# Designing a nanobody against an HMA domain-containing protein

The target is an HMA domain-containing protein from Bacteroidota.

Target sequence: MIEVFKTNVREASASIILVQKLLEHYPKSRISFDLEDCDRILRIEQKDVCPKKVSSVLAELGYFCEVLED

Starting nanobody, numbered sequentially along the chain: QVQLQESGGGLVQAGGSLRLSCAASGRTSSIYVMGWFRQAPGKEREFVAAIRLLRGSTYDADSVKGRFAISRDNAKNTVYLQMNSLKPEDTAVYYCAASKKYRLSRREEDYNYWGQGTQVTVSS

Predicted structure:
Amino acid sequence: MIEVFKTNVREASASIILVQKLLEHYPKSRISFDLEDCDRILRIEQKDVCPKKVSSVLAELGYFCEVLED
Amino acid sequence: QVQLQESGGGLVQAGGSLRLSCAASGRTSSIYVMGWFRQAPGKEREFVAAIRLLRGSTYDADSVKGRFAISRDNAKNTVYLQMNSLKPEDTAVYYCAASKKYRLSRREEDYNYWGQGTQVTVSS
Repeated sequence: MIEVFKTNVREASASIILVQKLLEHYPKSRISFDLEDCDRILRIEQKDVCPKKVSSVLAELGYFCEVLED
Repeated sequence: QVQLQESGGGLVQAGGSLRLSCAASGRTSSIYVMGWFRQAPGKEREFVAAIRLLRGSTYDADSVKGRFAISRDNAKNTVYLQMNSLKPEDTAVYYCAASKKYRLSRREEDYNYWGQGTQVTVSS
């Protein structure tokens, strides 16, 4: 299962830090940002991803995210 | 592969509206994003709008924001560009494009498939 989030992350250095922090919560997942996407998307490939937990992790570093629904 | 066919272009007076359609056929399950580009005489082709086919999120170029809206009908494998409050500077050949990448992109190089284009002419 893949969850996709719109974000306001602009810098690659920030995305690397955020992936590391998200891996603390989802250690077996594949997590990536695409900063060239118009929505600067974050992808998390795992079951039972909690959007509120993901938002909390990004918010701790001052970033926004919003789940992209089907 | 994927084939794209635009329709709905034509001549319209300034302030008018027009709706473009782009029907995708072939291996349509391989594409994730569709969009519209346009090229006016003597200008480079520019991005207009794009949509994620599965998620539905969109992105519009600043020059058309608030006037144009991209939408989709996945049952028909078709995207639409609703163009309102048309201006003479919107006159161009409009191209439909599709991408095999998840990326919602403004850049031509991210799009794999292109239509032949449809002319839109806005008279004053």

All structures, and all verdicts on whether an edit strengthens, weakens or maintains binding, come from computation rather than measurement.

## CDR2, CDR3 and the target's acidic loop

Candidate 1 makes the binder edits Ser57Thr, Tyr59Val and Arg103Lys. Ser57 grazes target Asp39 and Leu68, Tyr59 rests on target Cys38, and Arg103 lies along target Asp34, Glu36 and Asp37, forming a salt bridge with Asp34. The candidate ranks far below the starting design, which remains the running best. No reliable pose emerges. Lysine keeps the charge but lacks arginine's broad guanidinium group, one possible cause among several.

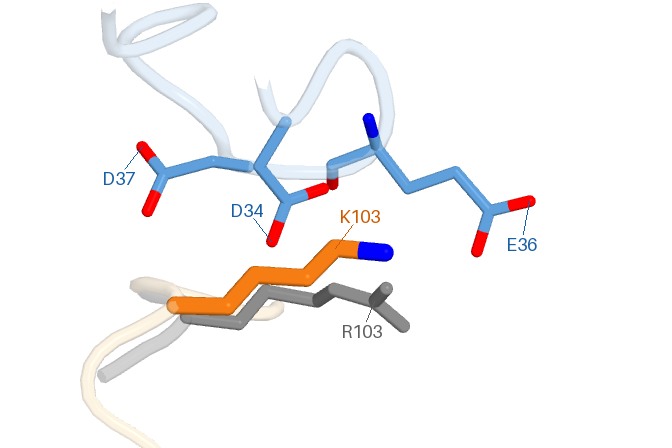
Arg103Lys overlaid on the earlier pose near target Asp34, Glu36 and Asp37, with the old side chain gray, the new one orange and target residues blue. Here and below, any dashes link polar atoms that lie close in one sampled model; the text follows the consensus of the predictions, so the two can differ.

Candidate 2 combines Arg103Tyr, Leu104Pro and Arg107Gly. Arg103 pairs with target Asp34 and Arg107 with Glu36, while Leu104 touches target Cys38 and hydrogen-bonds through its backbone to Asp37 and Cys38. It underperforms badly in silico, with no dependable pose. Two positive charges disappear, and proline has no backbone NH to donate, so any of the edits could be responsible.

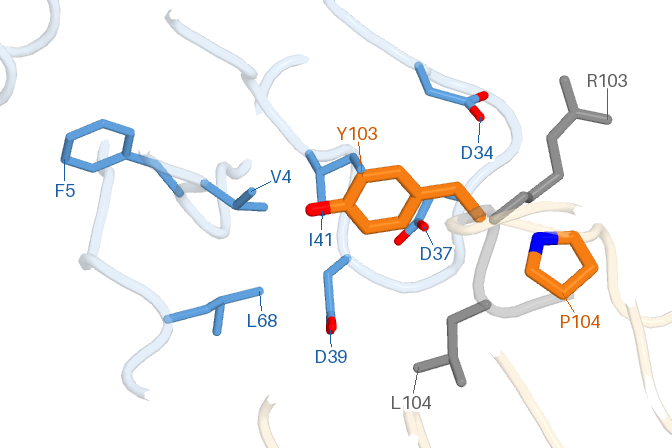
Arg103Tyr and Leu104Pro overlaid on the earlier pose near target Asp34, Asp37 and Asp39.

Candidate 3 carries Arg52Lys, Arg55Phe and Leu104Ile. Arg52 forms salt bridges with target Asp37 and Asp39. Arg55 pairs with target Asp70, touches Val4 and Leu68, and hydrogen-bonds to the Ile2 and Leu68 backbones. Leu104 holds target Asp37 and Cys38. The set is predicted to be very damaging, and its placement is uncertain. Lysine may span two carboxylates less well than arginine, though no edit is isolated.

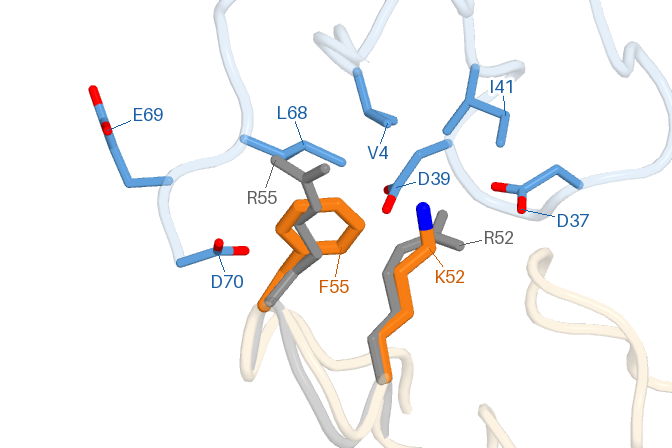
Arg55Phe and Arg52Lys overlaid on the earlier pose near target Asp37, Asp39, Leu68 and Asp70.

## The target's C-terminal end and the neighboring loop

Candidate 4 introduces Leu54Ile, Arg55Tyr and Arg107Lys. Leu54 brushes target Asp70, Arg55 reaches target Ile2, Val4, Leu68 and Asp70, and Arg107 pairs with target Glu36. It scores far above the running best, and all three edits carry forward. Ile54 now packs against Asp70, Lys107 keeps the salt bridge, and Tyr55 lies across target Val4, Leu68, Glu69 and Asp70. A broad ring may suit this partly nonpolar surface, although the edits share the credit here.

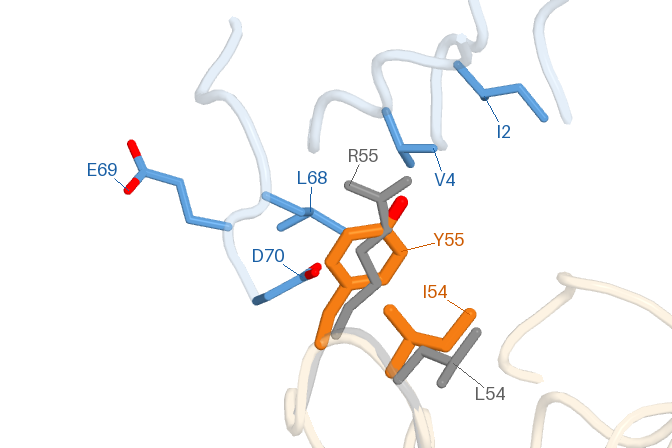
Arg55Tyr and Leu54Ile beside target Val4, Leu68, Glu69 and Asp70.

Candidate 5 tests Arg52Asn, Tyr102Arg and Arg103Gly. Arg52 pairs with target Asp37 and Asp39 and now touches Leu68, Tyr102 leans on target Arg43, and Arg103 now pairs with both Asp34 and Glu36. It ranks far worse, without a credible pose. Plausibly, the acidic loop loses its partners while Arg102 meets a like charge.

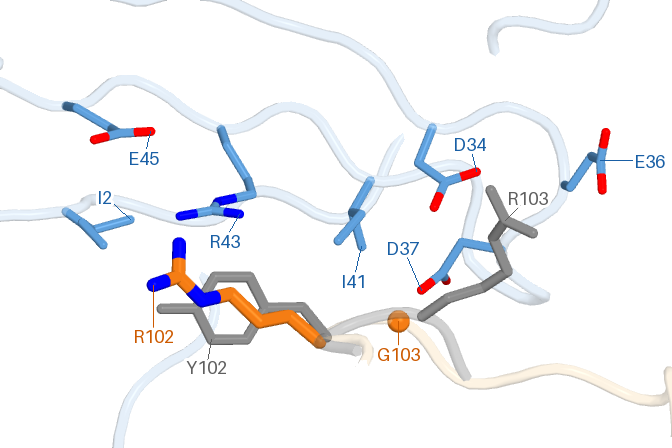
Arg103Gly and Tyr102Arg overlaid on the earlier pose near target Asp34, Glu36 and Arg43.

Candidate 6 brings Arg52Lys, Tyr102Asp and Leu104Phe, at positions facing target Asp37 and Asp39, Arg43, and Cys38, respectively. It scores far below the running best and cannot be placed with confidence. Even an acid near target Arg43 does not rescue this combination, perhaps because the surrounding surface is so negative.

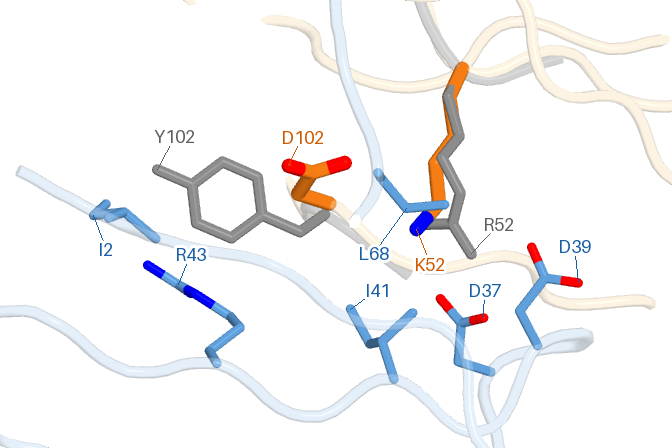
Tyr102Asp and Arg52Lys overlaid on the earlier pose near target Asp37, Asp39 and Arg43.

Candidate 7 has Ser57Asn, Tyr59Pro and Ser105Gly. Ser57 skims target Asp39 and Leu68, Tyr59 covers target Cys38, and Ser105 only grazes it. The prediction is severe damage, with no trustworthy pose. Proline and glycine both alter backbone preferences, so the binder's own shape may suffer.

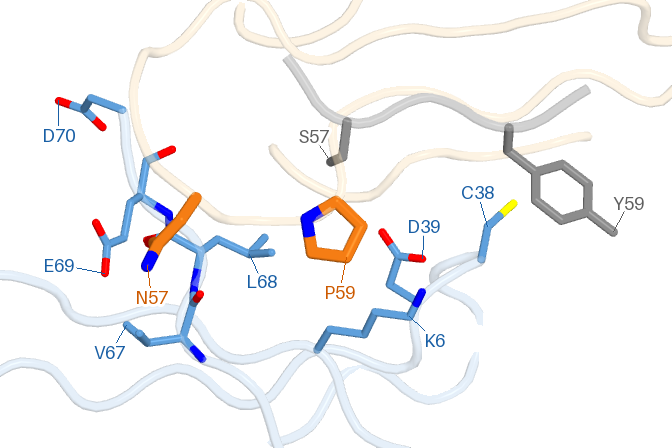
Ser57Asn and Tyr59Pro overlaid on the earlier pose near target Cys38, Asp39 and Leu68.

## The periphery and the surface around target Val4

Candidate 8 makes one edit, Tyr32Gln, at a CDR1 residue with no persistent target contact. It ranks lower and is dropped. Gln32 makes no lasting contact either, so the interface offers no explanation.

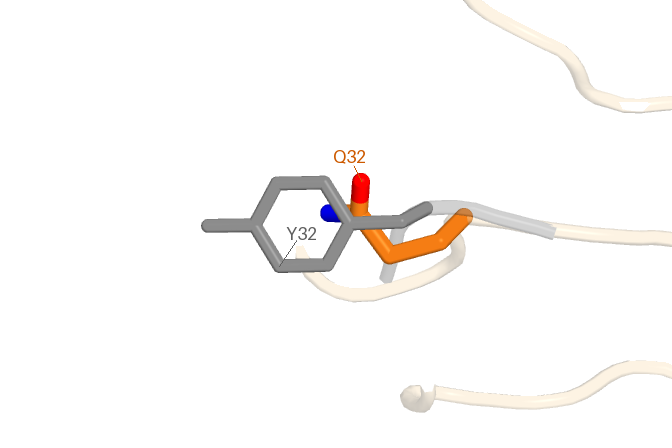
Tyr32Gln, with no target residue near enough to draw.

Candidate 9 is Tyr102Phe, which removes the hydroxyl from the ring against target Arg43. It outperforms the running best in silico and takes its place. Phe102 packs against target Val4 and Ile41 instead, while binder Arg52 loses its contact with Leu68. The less polar ring probably settles more readily onto these hydrophobic strand residues.

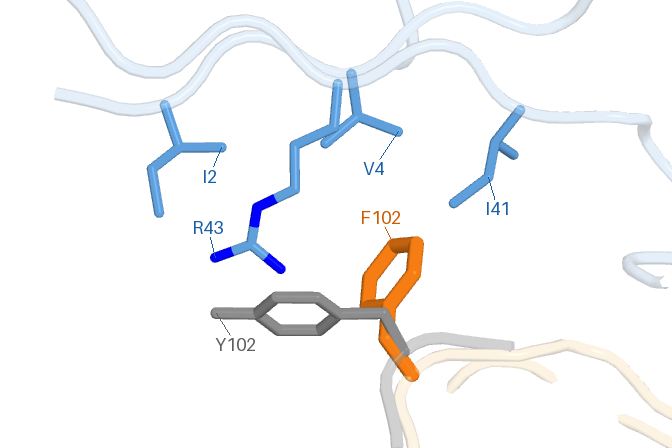
Tyr102Phe among target Val4, Ile41 and Arg43.

Candidate 10 joins Tyr55Asn, Leu104Ala and Lys107Arg. Tyr55 covers target Val4 and Leu68 through Asp70, Leu104 sits against target Cys38, and Lys107 pairs with target Glu36. It ranks much lower. Asn55 touches only Asp70, and Ala104 keeps the backbone hydrogen bonds but loses the Cys38 packing. Arg107 preserves the salt bridge, binder Arg52 regains target Leu68, and Tyr59 gains a hydrogen bond and packing with target Asp39. The lost nonpolar contact seems to outweigh these gains.

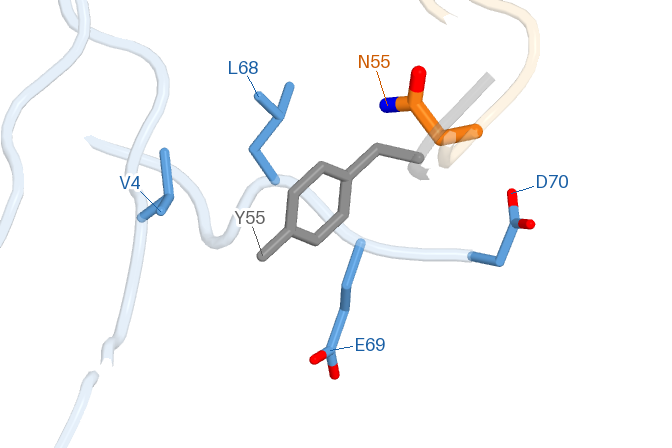
Tyr55Asn beside target Val4, Leu68, Glu69 and Asp70.

Candidate 11, Tyr55Phe, takes the hydroxyl off the ring covering target Val4, Leu68, Glu69 and Asp70. It scores below the running best. Phe55 touches the same residues, so contacts do not explain the drop. The hydroxyl may suit this patch's polar, acidic edge.

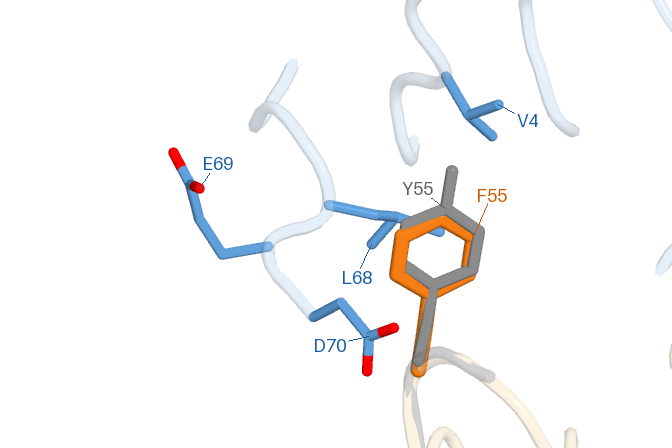
Tyr55Phe against target Val4, Leu68, Glu69 and Asp70.

Candidate 12 combines Tyr32Gln, Ile54Leu and Asn112Asp. Ile54 by now only brushes target Asp70, and the other two residues have no stable target contact. The combination is predicted to be advantageous and becomes the running best. The restored Leu54 packs against Asp70, binder Arg52 gains target Ile41, and Gln32 and Asp112 stay clear of the target. Closer packing may help, but the credit cannot be divided. Tyr32Gln ranked lower alone, so it may simply be a passenger.

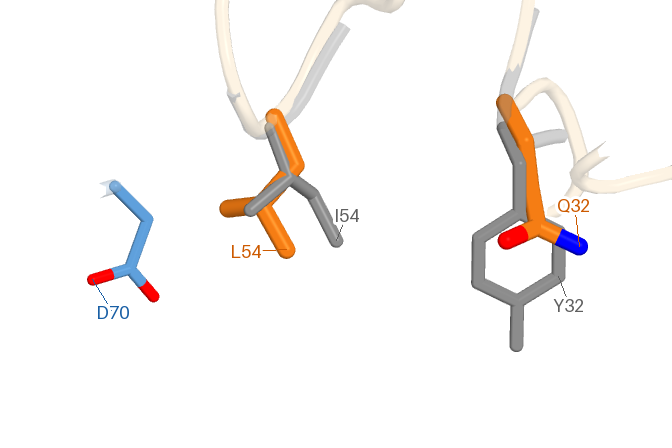
Ile54Leu and Tyr32Gln, with target Asp70.

Candidate 13, Tyr55Arg, returns the original residue to the site over target Val4, Leu68, Glu69 and Asp70. It underperforms by a wide margin in silico. Arg55 touches only Leu68, hydrogen-bonding to its backbone, and binder Leu54 loses its packing on Asp70. This single edit suggests that coverage by the ring matters more here than positive charge, and that Arg55Tyr contributed to the gain in candidate 4.

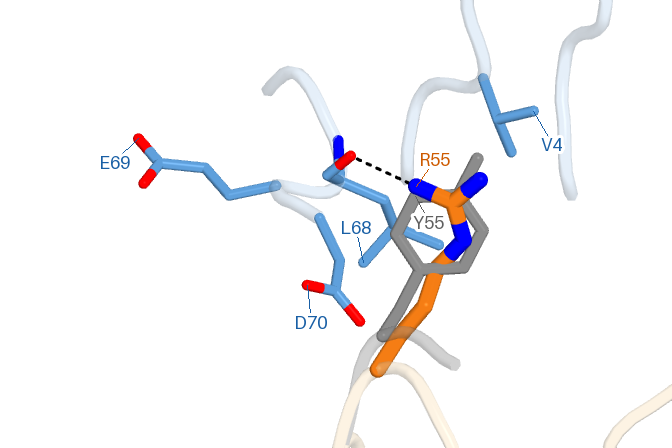
Tyr55Arg near target Val4, Leu68, Glu69 and Asp70.

## Around target Cys38 and Asp39

Candidate 14 applies Tyr59Phe, Phe102Trp and Arg103Ile. Tyr59 contacts target Cys38, Phe102 contacts target Val4 and Ile41, and Arg103 pairs with target Asp34 and Glu36. It ranks far worse and yields no convincing pose. Isoleucine cannot form salt bridges and tryptophan may be too bulky, but these explanations cannot be separated.

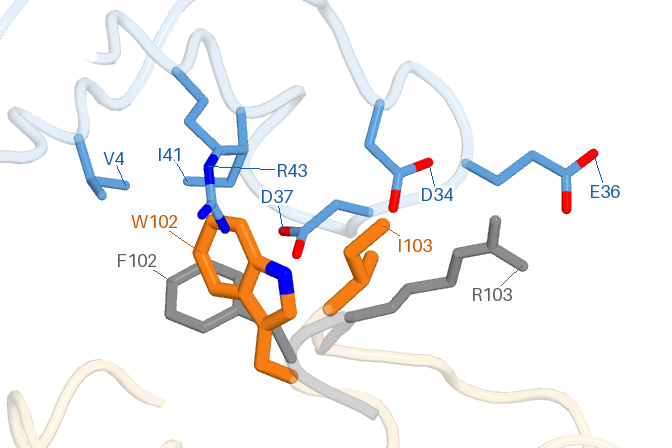
Arg103Ile and Phe102Trp overlaid on the earlier pose near target Val4, Asp34, Glu36 and Ile41.

Candidate 15, Arg106Gln, changes a residue resting on target Cys38. The edit is predicted to be tolerated, ranking about level, and the running best stays. Gln106 keeps the contact, which suggests that this position does not need its charge.

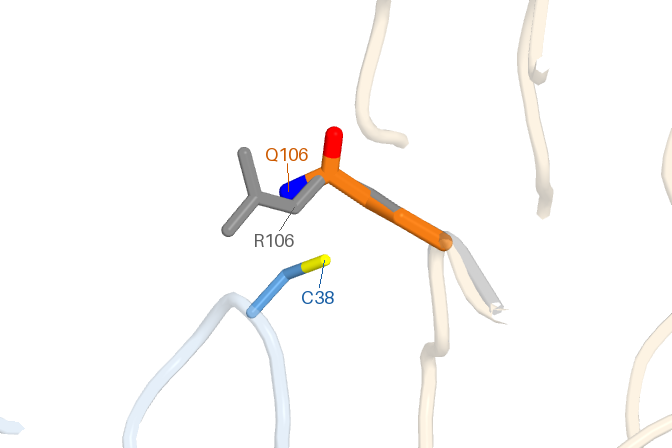
Arg106Gln beside target Cys38.

Candidate 16, Ser57Arg, enlarges a residue that lightly touches target Asp39 and Leu68. It scores far below the running best. Arg57 forms a salt bridge with Asp39 but comes close to the like-charged target Lys6. Binder Arg72 gains a salt bridge with target Asp70, while Leu54 and Tyr55 lose their packing there and Arg52 loses target Ile41. Repulsion and disturbed packing probably cost more than the new bridges provide.

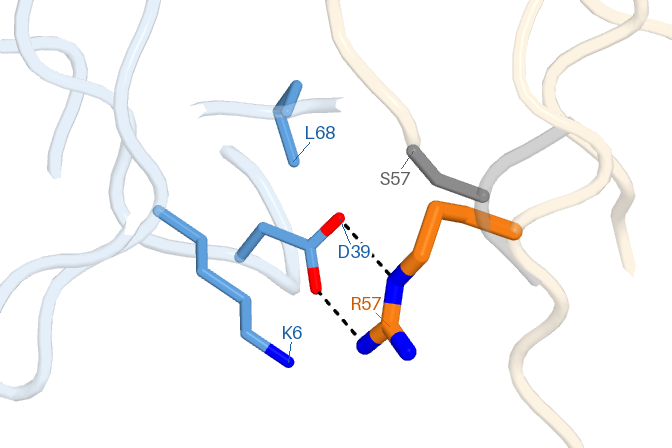
Ser57Arg among target Lys6, Asp39 and Leu68.

## What the target asks of a binder

The overall best is candidate 12, which ranks far above the start and has a confidently predicted interface. It carries Tyr32Gln, Arg55Tyr, Tyr102Phe, Arg107Lys and Asn112Asp.

Final sequence: QVQLQESGGGLVQAGGSLRLSCAASGRTSSIQVMGWFRQAPGKEREFVAAIRLLYGSTYDADSVKGRFAISRDNAKNTVYLQMNSLKPEDTAVYYCAASKKFRLSRKEEDYDYWGQGTQVTVSS

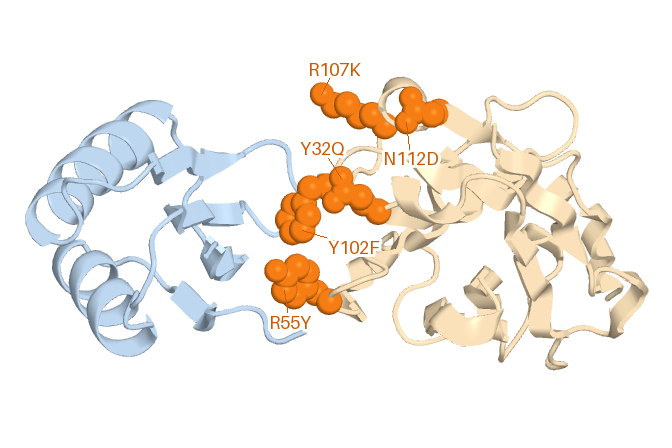
The final complex, with the target pale blue, the binder pale orange and side chains that differ from the start as orange spheres.

The predictions favor positive side chains facing the target's acidic stretch: binder Arg52 at Asp37 and Asp39, Arg103 at Asp34 and Glu36, and Lys107 at Glu36, where arginine also forms the bridge. Binder Leu104 supplies backbone hydrogen bonds and joins Tyr59 against target Cys38. Every candidate that edits position 52, 59, 103 or 104 ranks far lower, but each carries several edits, so these individual requirements remain inferences.

The evidence from single edits is firmer. It favors tyrosine at binder position 55, across target Val4 and Leu68 through Asp70, and phenylalanine at 102, on target Val4 and Ile41. Position 106 accepts neutral glutamine. The predictions argue against arginine at 55, arginine at 57 near target Lys6, and giving up close packing for an extra salt bridge.